# Shaping a helical minibinder against a lipocalin-like protein

The target was a bacterial protein containing a lipocalin-like domain: MRYLVLLVSFWALSGCAQSSDWYEGRWQVTDAKFPGVSAMGMEEAQVWFGSEVRYSKDEVSFRDEVCAEPSFSLSRLNEGEFYTHYRAGFQSLKIAGDSVEILNVSCPSEWTVPGATLIKASDETAYVPWDGVFFKVTKIAD

The starting binder was a 66-residue miniprotein: QHHRKRRIRRQIRRLRQYIRRQIFQMRQQQQREQRAGGGFDADDLAFLQAALRRLFPLLRILRRAQ

Predicted complex (target, then binder):
């Protein structure tokens, strides 16, 4: 009886395997959606197709722009809150359910390209919002 | 730095255009709802504040490069 408490403590420490957050890895721009007002159309948005955005603990990058030492913030928004910030509805973006998970990235340096916000659509797809365009990004297998 | 400045000027132009189009849409919605005073509600103001938080750093970059 008196040694079971110690075994439970060691058991908890052994279970500390780190898993990746859903946003970590490489993503590729594969499409663009225009659910509302935007500053560009499909022809201009297609210039971005094929671009990679990458999220890791030490770095976020989009094409040749790099954010060293990023800060990550995760939030979950219902559709009303999402519309307040992004002026788009879930159905137009094919987001299932009553809420959506969103990554926001804060960089010590100025970050002037897409990728500071990642909106989870599925395990393998997300959106990067940019001036009313929602770039669809697909996770790249290693 | 010429390429970075041109990119940033283009981004500012697009972002200002996007904000103007959103404000126009918000005003049309106000008319349909016949809100007294014609002011923006808290959700509209939150969106505009977020847009300005993105715009001001771009303007600062251009001022420093002058």
């Amino acid at each position: 009886m008196r040694y079971l408490v110690l075994l439970v403590s060691f058991w908890a420490l052994s279970g500390c395997a780190q898993s990746s957050d859903w946003y970590e890895g490489r993503w590729q721009v594969t499409d663009a959606k225009f659910p509302g007002v935007s500053a560009m159309g499909m022809e201009e948005a297609q210039v971005w197709f094929g671009s990679e955005v990458r999220y890791s603990k030490d770095e976020v990058s989009f094409r040749d722009e790099v954010c060293a030492e990023p800060s990550f913030s995760l939030s979950r928004l219902n559709e009303g809150e999402f519309y307040t910030h992004y002026r788009a509805g879930f159905q137009s973006l094919k987001i299932a359910g009553d809420s959506v998970e969103i990554l926001n990235v804060s960089c010590p340096s100025e970050w002037t390209v897409p990728g500071a916000t990642l909106i989870k659509a599925s395990d393998e797809t997300a959106y990067v919002p940019w001036d009313g365009v929602f770039f669809k990004v697909t996770k790249i297998a290693d | 730095q010429h390429h970075r400045k041109r990119r940033i000027r283009r981004q500012i132009r697009r972002l200002r255009q996007y904000i103007r189009r959103q404000i126009f849409q918000m005003r049309q919605q106000q008319q349909r709802e016949q809100r007294a005073g014609g002011g923006f509600d808290a959700d509209d103001l939150a969106f505009l504040q977020a847009a300005l938080r993105r715009l001001f750093p771009l303007l600062r970059i251009l001022r420093r490069a002058q």

The binder presented two helices to a site made largely of loops. Helix 1 ran past target E65, T112, W130 and D131 to the target loop containing V37 and S38. Helix 2 reached from target T84 and R87 across to target E110.

All structures and outcomes here were computed, and none was checked by experiment. Each round introduced mutations into the parent sequence, meaning the best design up to that point, and was judged against it. Residue names refer to the binder unless marked as the target's.

## Helix 1 and the target's V37–A39 loop

Round 1 tested L15F+R21M. L15 only grazed target D131, while R21 lay against target V37 and hydrogen-bonded to the backbone of target S38. Predicted binding was much weaker, and no reliable binding pose emerged. Methionine keeps much of arginine's length but cannot donate a hydrogen bond to a backbone carbonyl. That loss was a plausible cause, although the added bulk at position 15 could not be excluded.

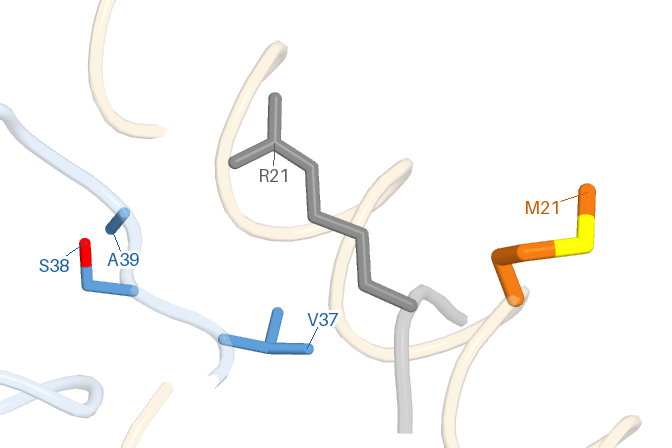
R21M beside target V37, S38 and A39, with the old side chain in gray, the new one in orange and target residues in blue. Dashes in these pictures mark polar contacts in a single prediction; only those that persist from model to model count as bonds in the text.

Round 2 introduced R14S+Q17R. R14 formed a salt bridge with target E44, and Q17 barely reached target A39. The pair was predicted to be advantageous and became the parent sequence. S14 hydrogen-bonded to target D131, R17 packed against target A39 and bonded to its backbone, and R21 gained a bond to that backbone too. Q11 lost its backbone bond to target T112, and L58 its packing there. A firmer hold on the A39 loop probably helped outweigh the lost contacts, but neither mutation was tested alone.

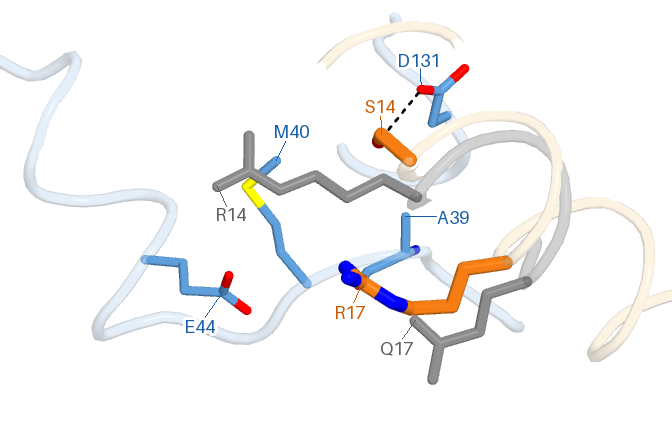
R14S and Q17R with target A39, M40, E44 and D131.

Round 3 combined Q11A+L15A. Q11 now rested on target W130 and hydrogen-bonded to target D131, which L15 only skimmed. The variant was a far poorer predicted binder and had no dependable pose. Alanine offers neither glutamine's reach nor its polar amide, so the more extensively engaged position 11 was the likelier source of the loss.

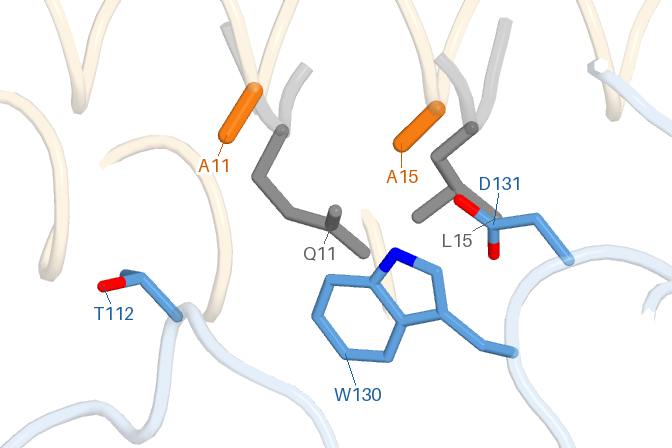
Q11A and L15A, overlaid on the parent's pose, with target T112, W130 and D131.

## Helix 2 beside target D131 and E110

Round 4 made H3R+R54K+I61V. H3 had no persistent contact, R54 formed a salt bridge with target D131, and I61 packed against target E110. The result was a large predicted loss, with the binder's placement uncertain. Lysine retains the charge of arginine but lacks its flat guanidinium group, which can meet a carboxylate with paired hydrogen bonds. This made R54K a suspect, without clearing the other mutations.

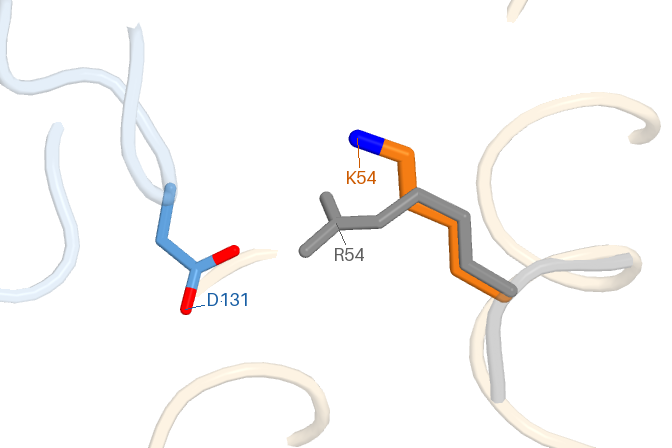
R54K, overlaid on the parent's pose, with target D131.

Round 5 paired R27Q+I61V. R27 made no lasting contact, and I61 again lay against target E110. The mutations were predicted to be tolerated, with essentially no change, so the parent sequence was kept. Q27 stayed clear of the target, and V61 still packed on target E110. The smaller branched side chain apparently sufficed, which pointed to R54K or H3R in round 4.

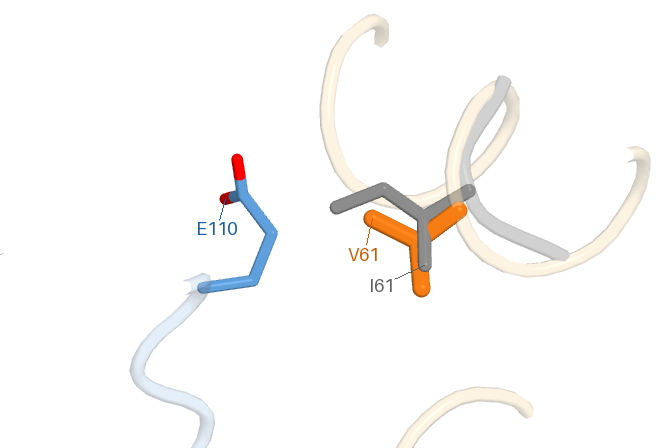
I61V next to target E110.

## The surface around target A39 and R87

Round 6 tested Q25R+M26L. Q25 packed against target V37, and M26 brushed target R87. The variant was predicted to weaken binding. R25 kept the V37 contact but brought a positive charge close to target R87, while L26 made no steady contact. Helix 1 also traded contacts: R17 gained a salt bridge with target E44, for example, while S14 lost its bond to target D131. Repulsion between the arginines may have driven both the rearrangement and the loss.

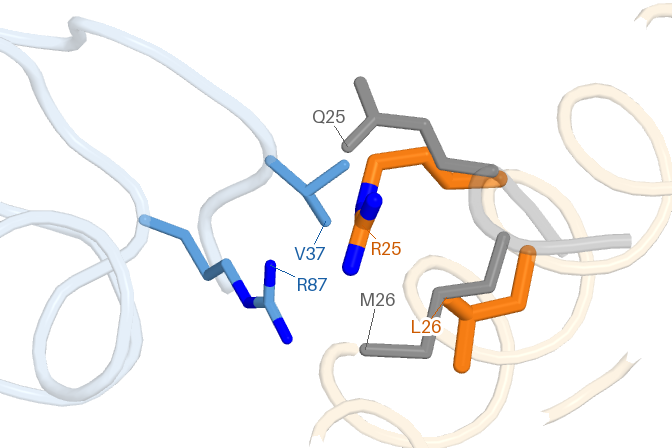
Q25R and M26L with target V37 and R87.

Round 7 introduced R17Q+G38Q+F40V. R17 held target A39 through packing and a backbone hydrogen bond, whereas G38 and F40, in the binder's connecting loop, had no regular target contacts. Predicted binding was far weaker, and the pose was unresolved. Restoring glutamine presumably loosened the hold on target A39, now without the original R14 salt bridge to compensate. Replacing a flexible glycine and a large aromatic residue could also have disturbed the turn between the helices.

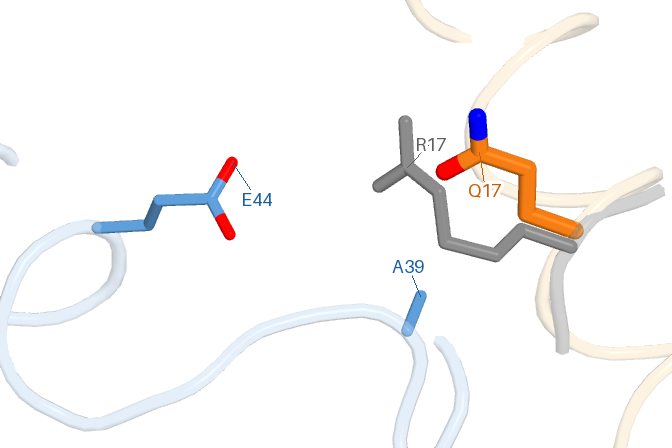
R17Q, overlaid on the parent's pose, with target A39 and E44.

Round 8 combined Q11W+R17E+D43E. Q11 contacted target W130 and D131, R17 engaged target A39, and D43 hydrogen-bonded to target T84. The set was predicted to be severely damaging and gave no credible pose. Each mutation offered an explanation. Tryptophan could crowd position 11, E17 would put a negative charge near target E44 while giving up a hydrogen-bond donor, and the longer E43 could overshoot target T84.

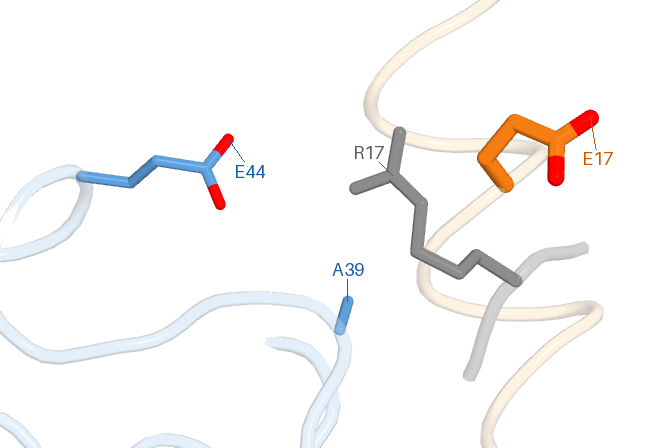
R17E, overlaid on the parent's pose, with target A39 and E44.

Round 9 made R17L+R21V+L58I. Both arginines bonded to the backbone of the target's V37–A39 loop, and L58 lay at the fringe of target E110 and T112. A large predicted loss followed, with no well-defined complex. Leucine and valine side chains cannot form hydrogen bonds, so the result fitted the idea that this loop needed polar partners as well as packing.

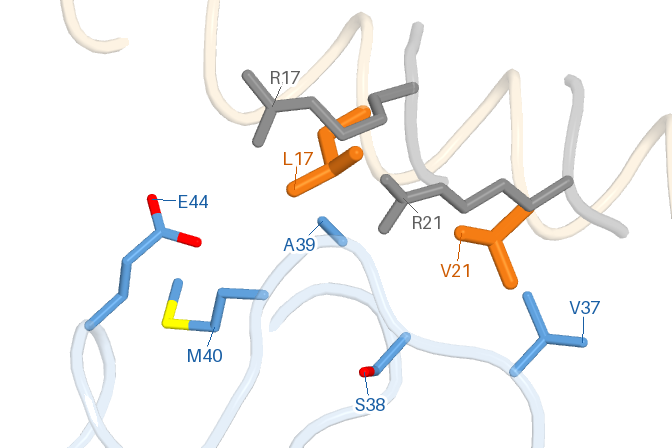
R17L and R21V, overlaid on the parent's pose, with target V37, S38, A39, M40 and E44.

## The target's E110–T112 loop and its neighbours

Round 10 tested Q31R+P57F. Q31 had no stable contact, and P57 only just reached target E110. The variant was a better predicted binder and was adopted as the parent sequence. F57 packed against target E110, R4 gained a salt bridge with the same residue, and L58 recovered its packing on target T112. R31 remained off the interface. P57F was the more plausible contributor, since it added packing surface and removed a proline, which tends to distort a helix, but its effect was not isolated.

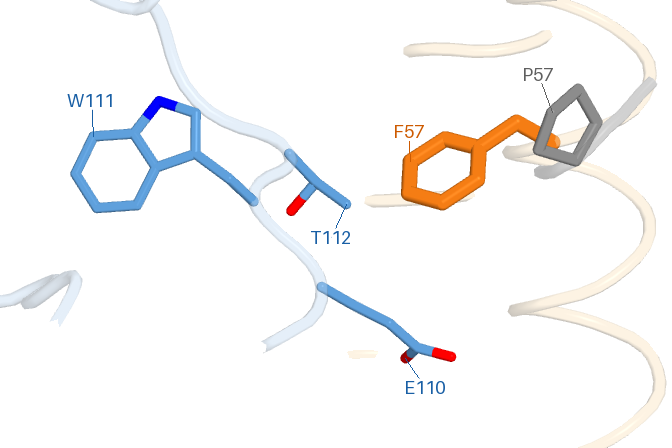
P57F with target E110, W111 and T112.

Round 11 introduced Q11I+D44N+F47V. In this parent, Q11 bonded to the backbone of target T112 and packed on target W130. D44 formed a salt bridge with target R87, against which F47 also lay. The mutations were predicted to weaken binding greatly, and the binder found no consistent position. They removed a polar amide, an acidic partner for target R87 and an aromatic face suited to lying against arginine. Any of these could have mattered.

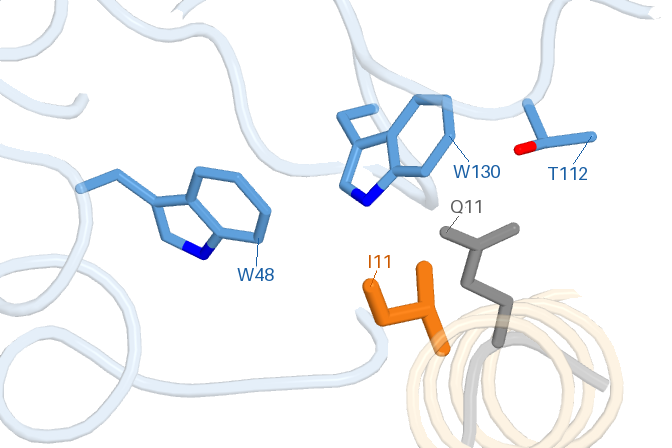
Q11I, overlaid on the parent's pose, with target W48, T112 and W130.

Round 12 paired L15F+L58R. L15 was in marginal contact with target D131, and L58 packed on target T112. The outcome was a predicted loss. F15 packed against target D131, while R58 turned to target W130 and formed a salt bridge with target D131. Meanwhile, the R4 salt bridge to target E110 and the packing of D43 on target T84 disappeared. The new contacts may have shifted the binder at the expense of existing ones. Because a pose survived with F15, R21M also became the stronger suspect for round 1.

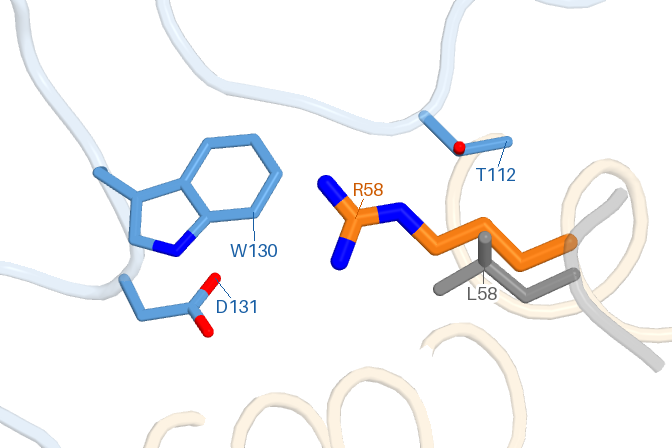
L58R with target T112, W130 and D131.

## Contacts along both helices

Round 13 combined L15N+Q22N+F57L. L15 grazed target D131, Q22 packed against target V37 and R87, and F57 covered target E110. This was a much poorer predicted binder, lacking a trustworthy pose. The shorter side chains at 22 and 57 may have failed to span the gap to the target. Asparagine also favors helices less than leucine or glutamine does, so helix 1 may have been destabilized.

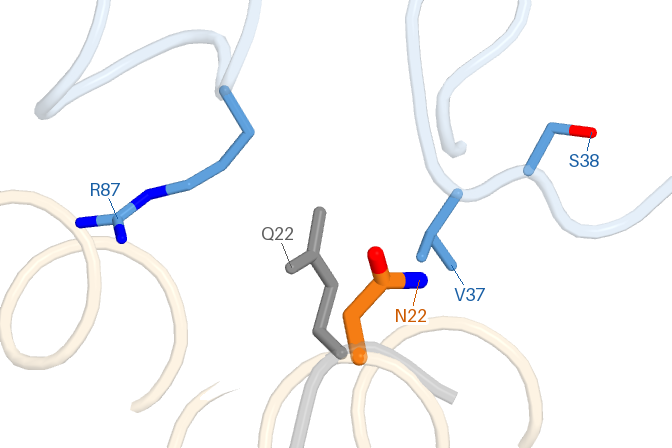
Q22N, overlaid on the parent's pose, with target V37, S38 and R87.

Round 14 made R7Q+R17I+F47Q. R7 formed a salt bridge with target E65 and a hydrogen bond to target T112, R17 held target A39, and F47 lay against target R87. The combination was predicted to be highly damaging. Only glancing contacts remained: Q7 with target T112 and V113, I17 with target A39, and Q47 with target H85, Y86 and R87. A new salt bridge from D41 to target R87 apparently could not offset loosening at such widely separated points.

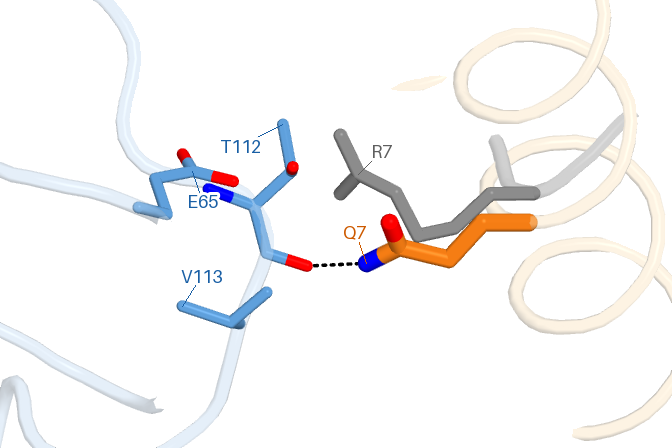
R7Q with target E65, T112 and V113.

Round 15 tested L58G+I61R+R64K. L58 packed on target T112, I61 packed on target E110, and R64 formed a salt bridge with that glutamate. Predicted binding was much weaker, with no convincing pose. Glycine probably removed packing and loosened helix 2. Arginine at 61 might seem a good partner for target E110, but R4 and R64 already paired with it, and a compact nonpolar residue may have fitted better.

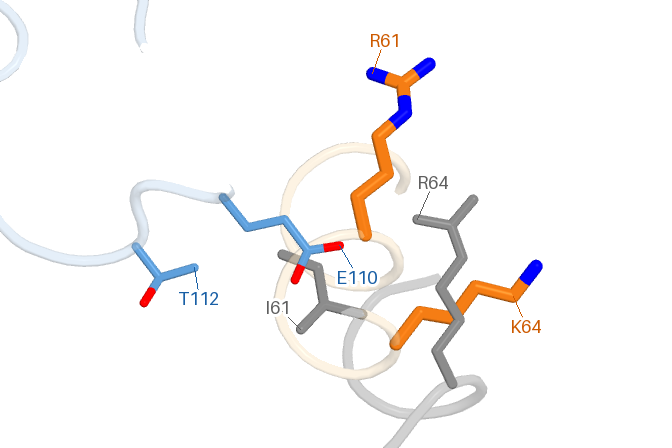
I61R and R64K, overlaid on the parent's pose, with target E110 and T112.

Round 16 introduced R21I+M26D+F47Y. R21 packed on target V37 and bonded to the backbone of target S38 and A39. M26 brushed target R87, and F47 packed against it. The predicted loss was large, and no pose could be assigned with confidence. Like methionine and valine before it, isoleucine at 21 could not supply the backbone hydrogen bonds. That was a consistent explanation, though the charge at 26 or the hydroxyl at 47 may have contributed.

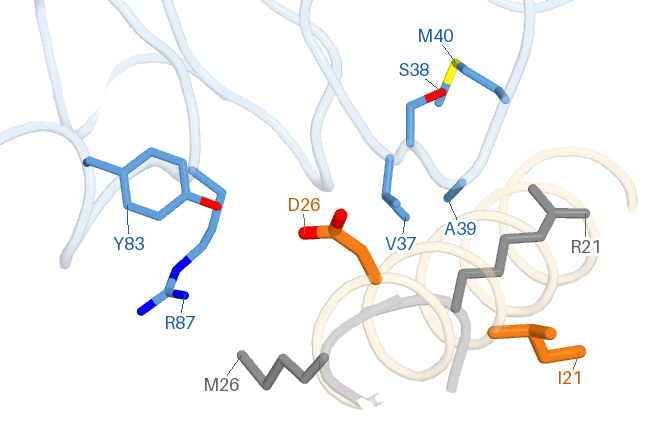
R21I and M26D, overlaid on the parent's pose, with target V37, S38, A39, M40, Y83 and R87.

Round 17 combined L15A+L52F+I61V. L15 skimmed target D131, L52 had no sustained contact, and I61 packed on target E110. The set was predicted to strengthen binding and became the parent sequence. V61 now packed on both target E110 and T112, and F57 also reached T112. A15 still barely met target D131, and F52 stayed off the interface. Helix 2 may have settled more closely onto the loop, but the contacts did not reveal which mutation was responsible, and I61V had brought no gain in round 5. The acceptance of A15 also reinforced the suspicion of Q11A in round 3.

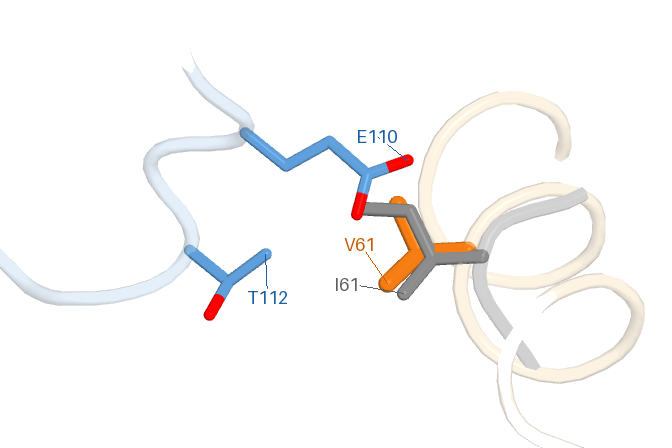
I61V with target E110 and T112.

## The complete interface

The best design carried R14S+L15A+Q17R+Q31R+L52F+P57F+I61V. It was a far better predicted binder than the starting design, and its interface was modelled with confidence.

Its sequence was: QHHRKRRIRRQIRSARRYIRRQIFQMRQQQRREQRAGGGFDADDLAFLQAAFRRLFFLLRVLRRAQ

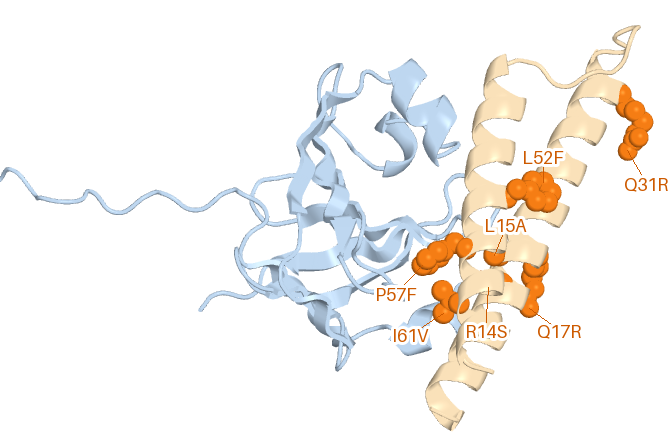
The whole final complex, with the target in pale blue, the binder in pale orange and side chains that differ from the start as orange spheres.

Because mutations came in groups, the preferences at individual positions remained inferences. On helix 1, the predictions favored long hydrogen-bond donors, R17 and R21, against the backbone of target S38 and A39, with Y18, Q22 and Q25 packing around target V37. They also favored the polar Q11 between target T112 and W130, and a small S14 bonding to target D131.

Elsewhere, the favored designs matched the target's charges: R7 with target E65, R54 with target D131, and R4 and R64 with target E110. Target R87 was met by the acidic D44 and aromatic F47, with the short D43 bonding to nearby target T84. The target's E110–T112 loop was best served by nonpolar packing from F57, L58 and V61.

The predictions argued against nonpolar replacements at 11, 17 and 21, positive charge at 25 near target R87, and negative charge at 17 near target E44. Variants that shrank the aromatic residues at 47 or 57, or put glycine or arginine into the patch at 58 and 61, also fared poorly. Overall, the predictions favored retaining the backbone hydrogen bonds and charge pairs while packing helix 2 closely against target E110 and T112.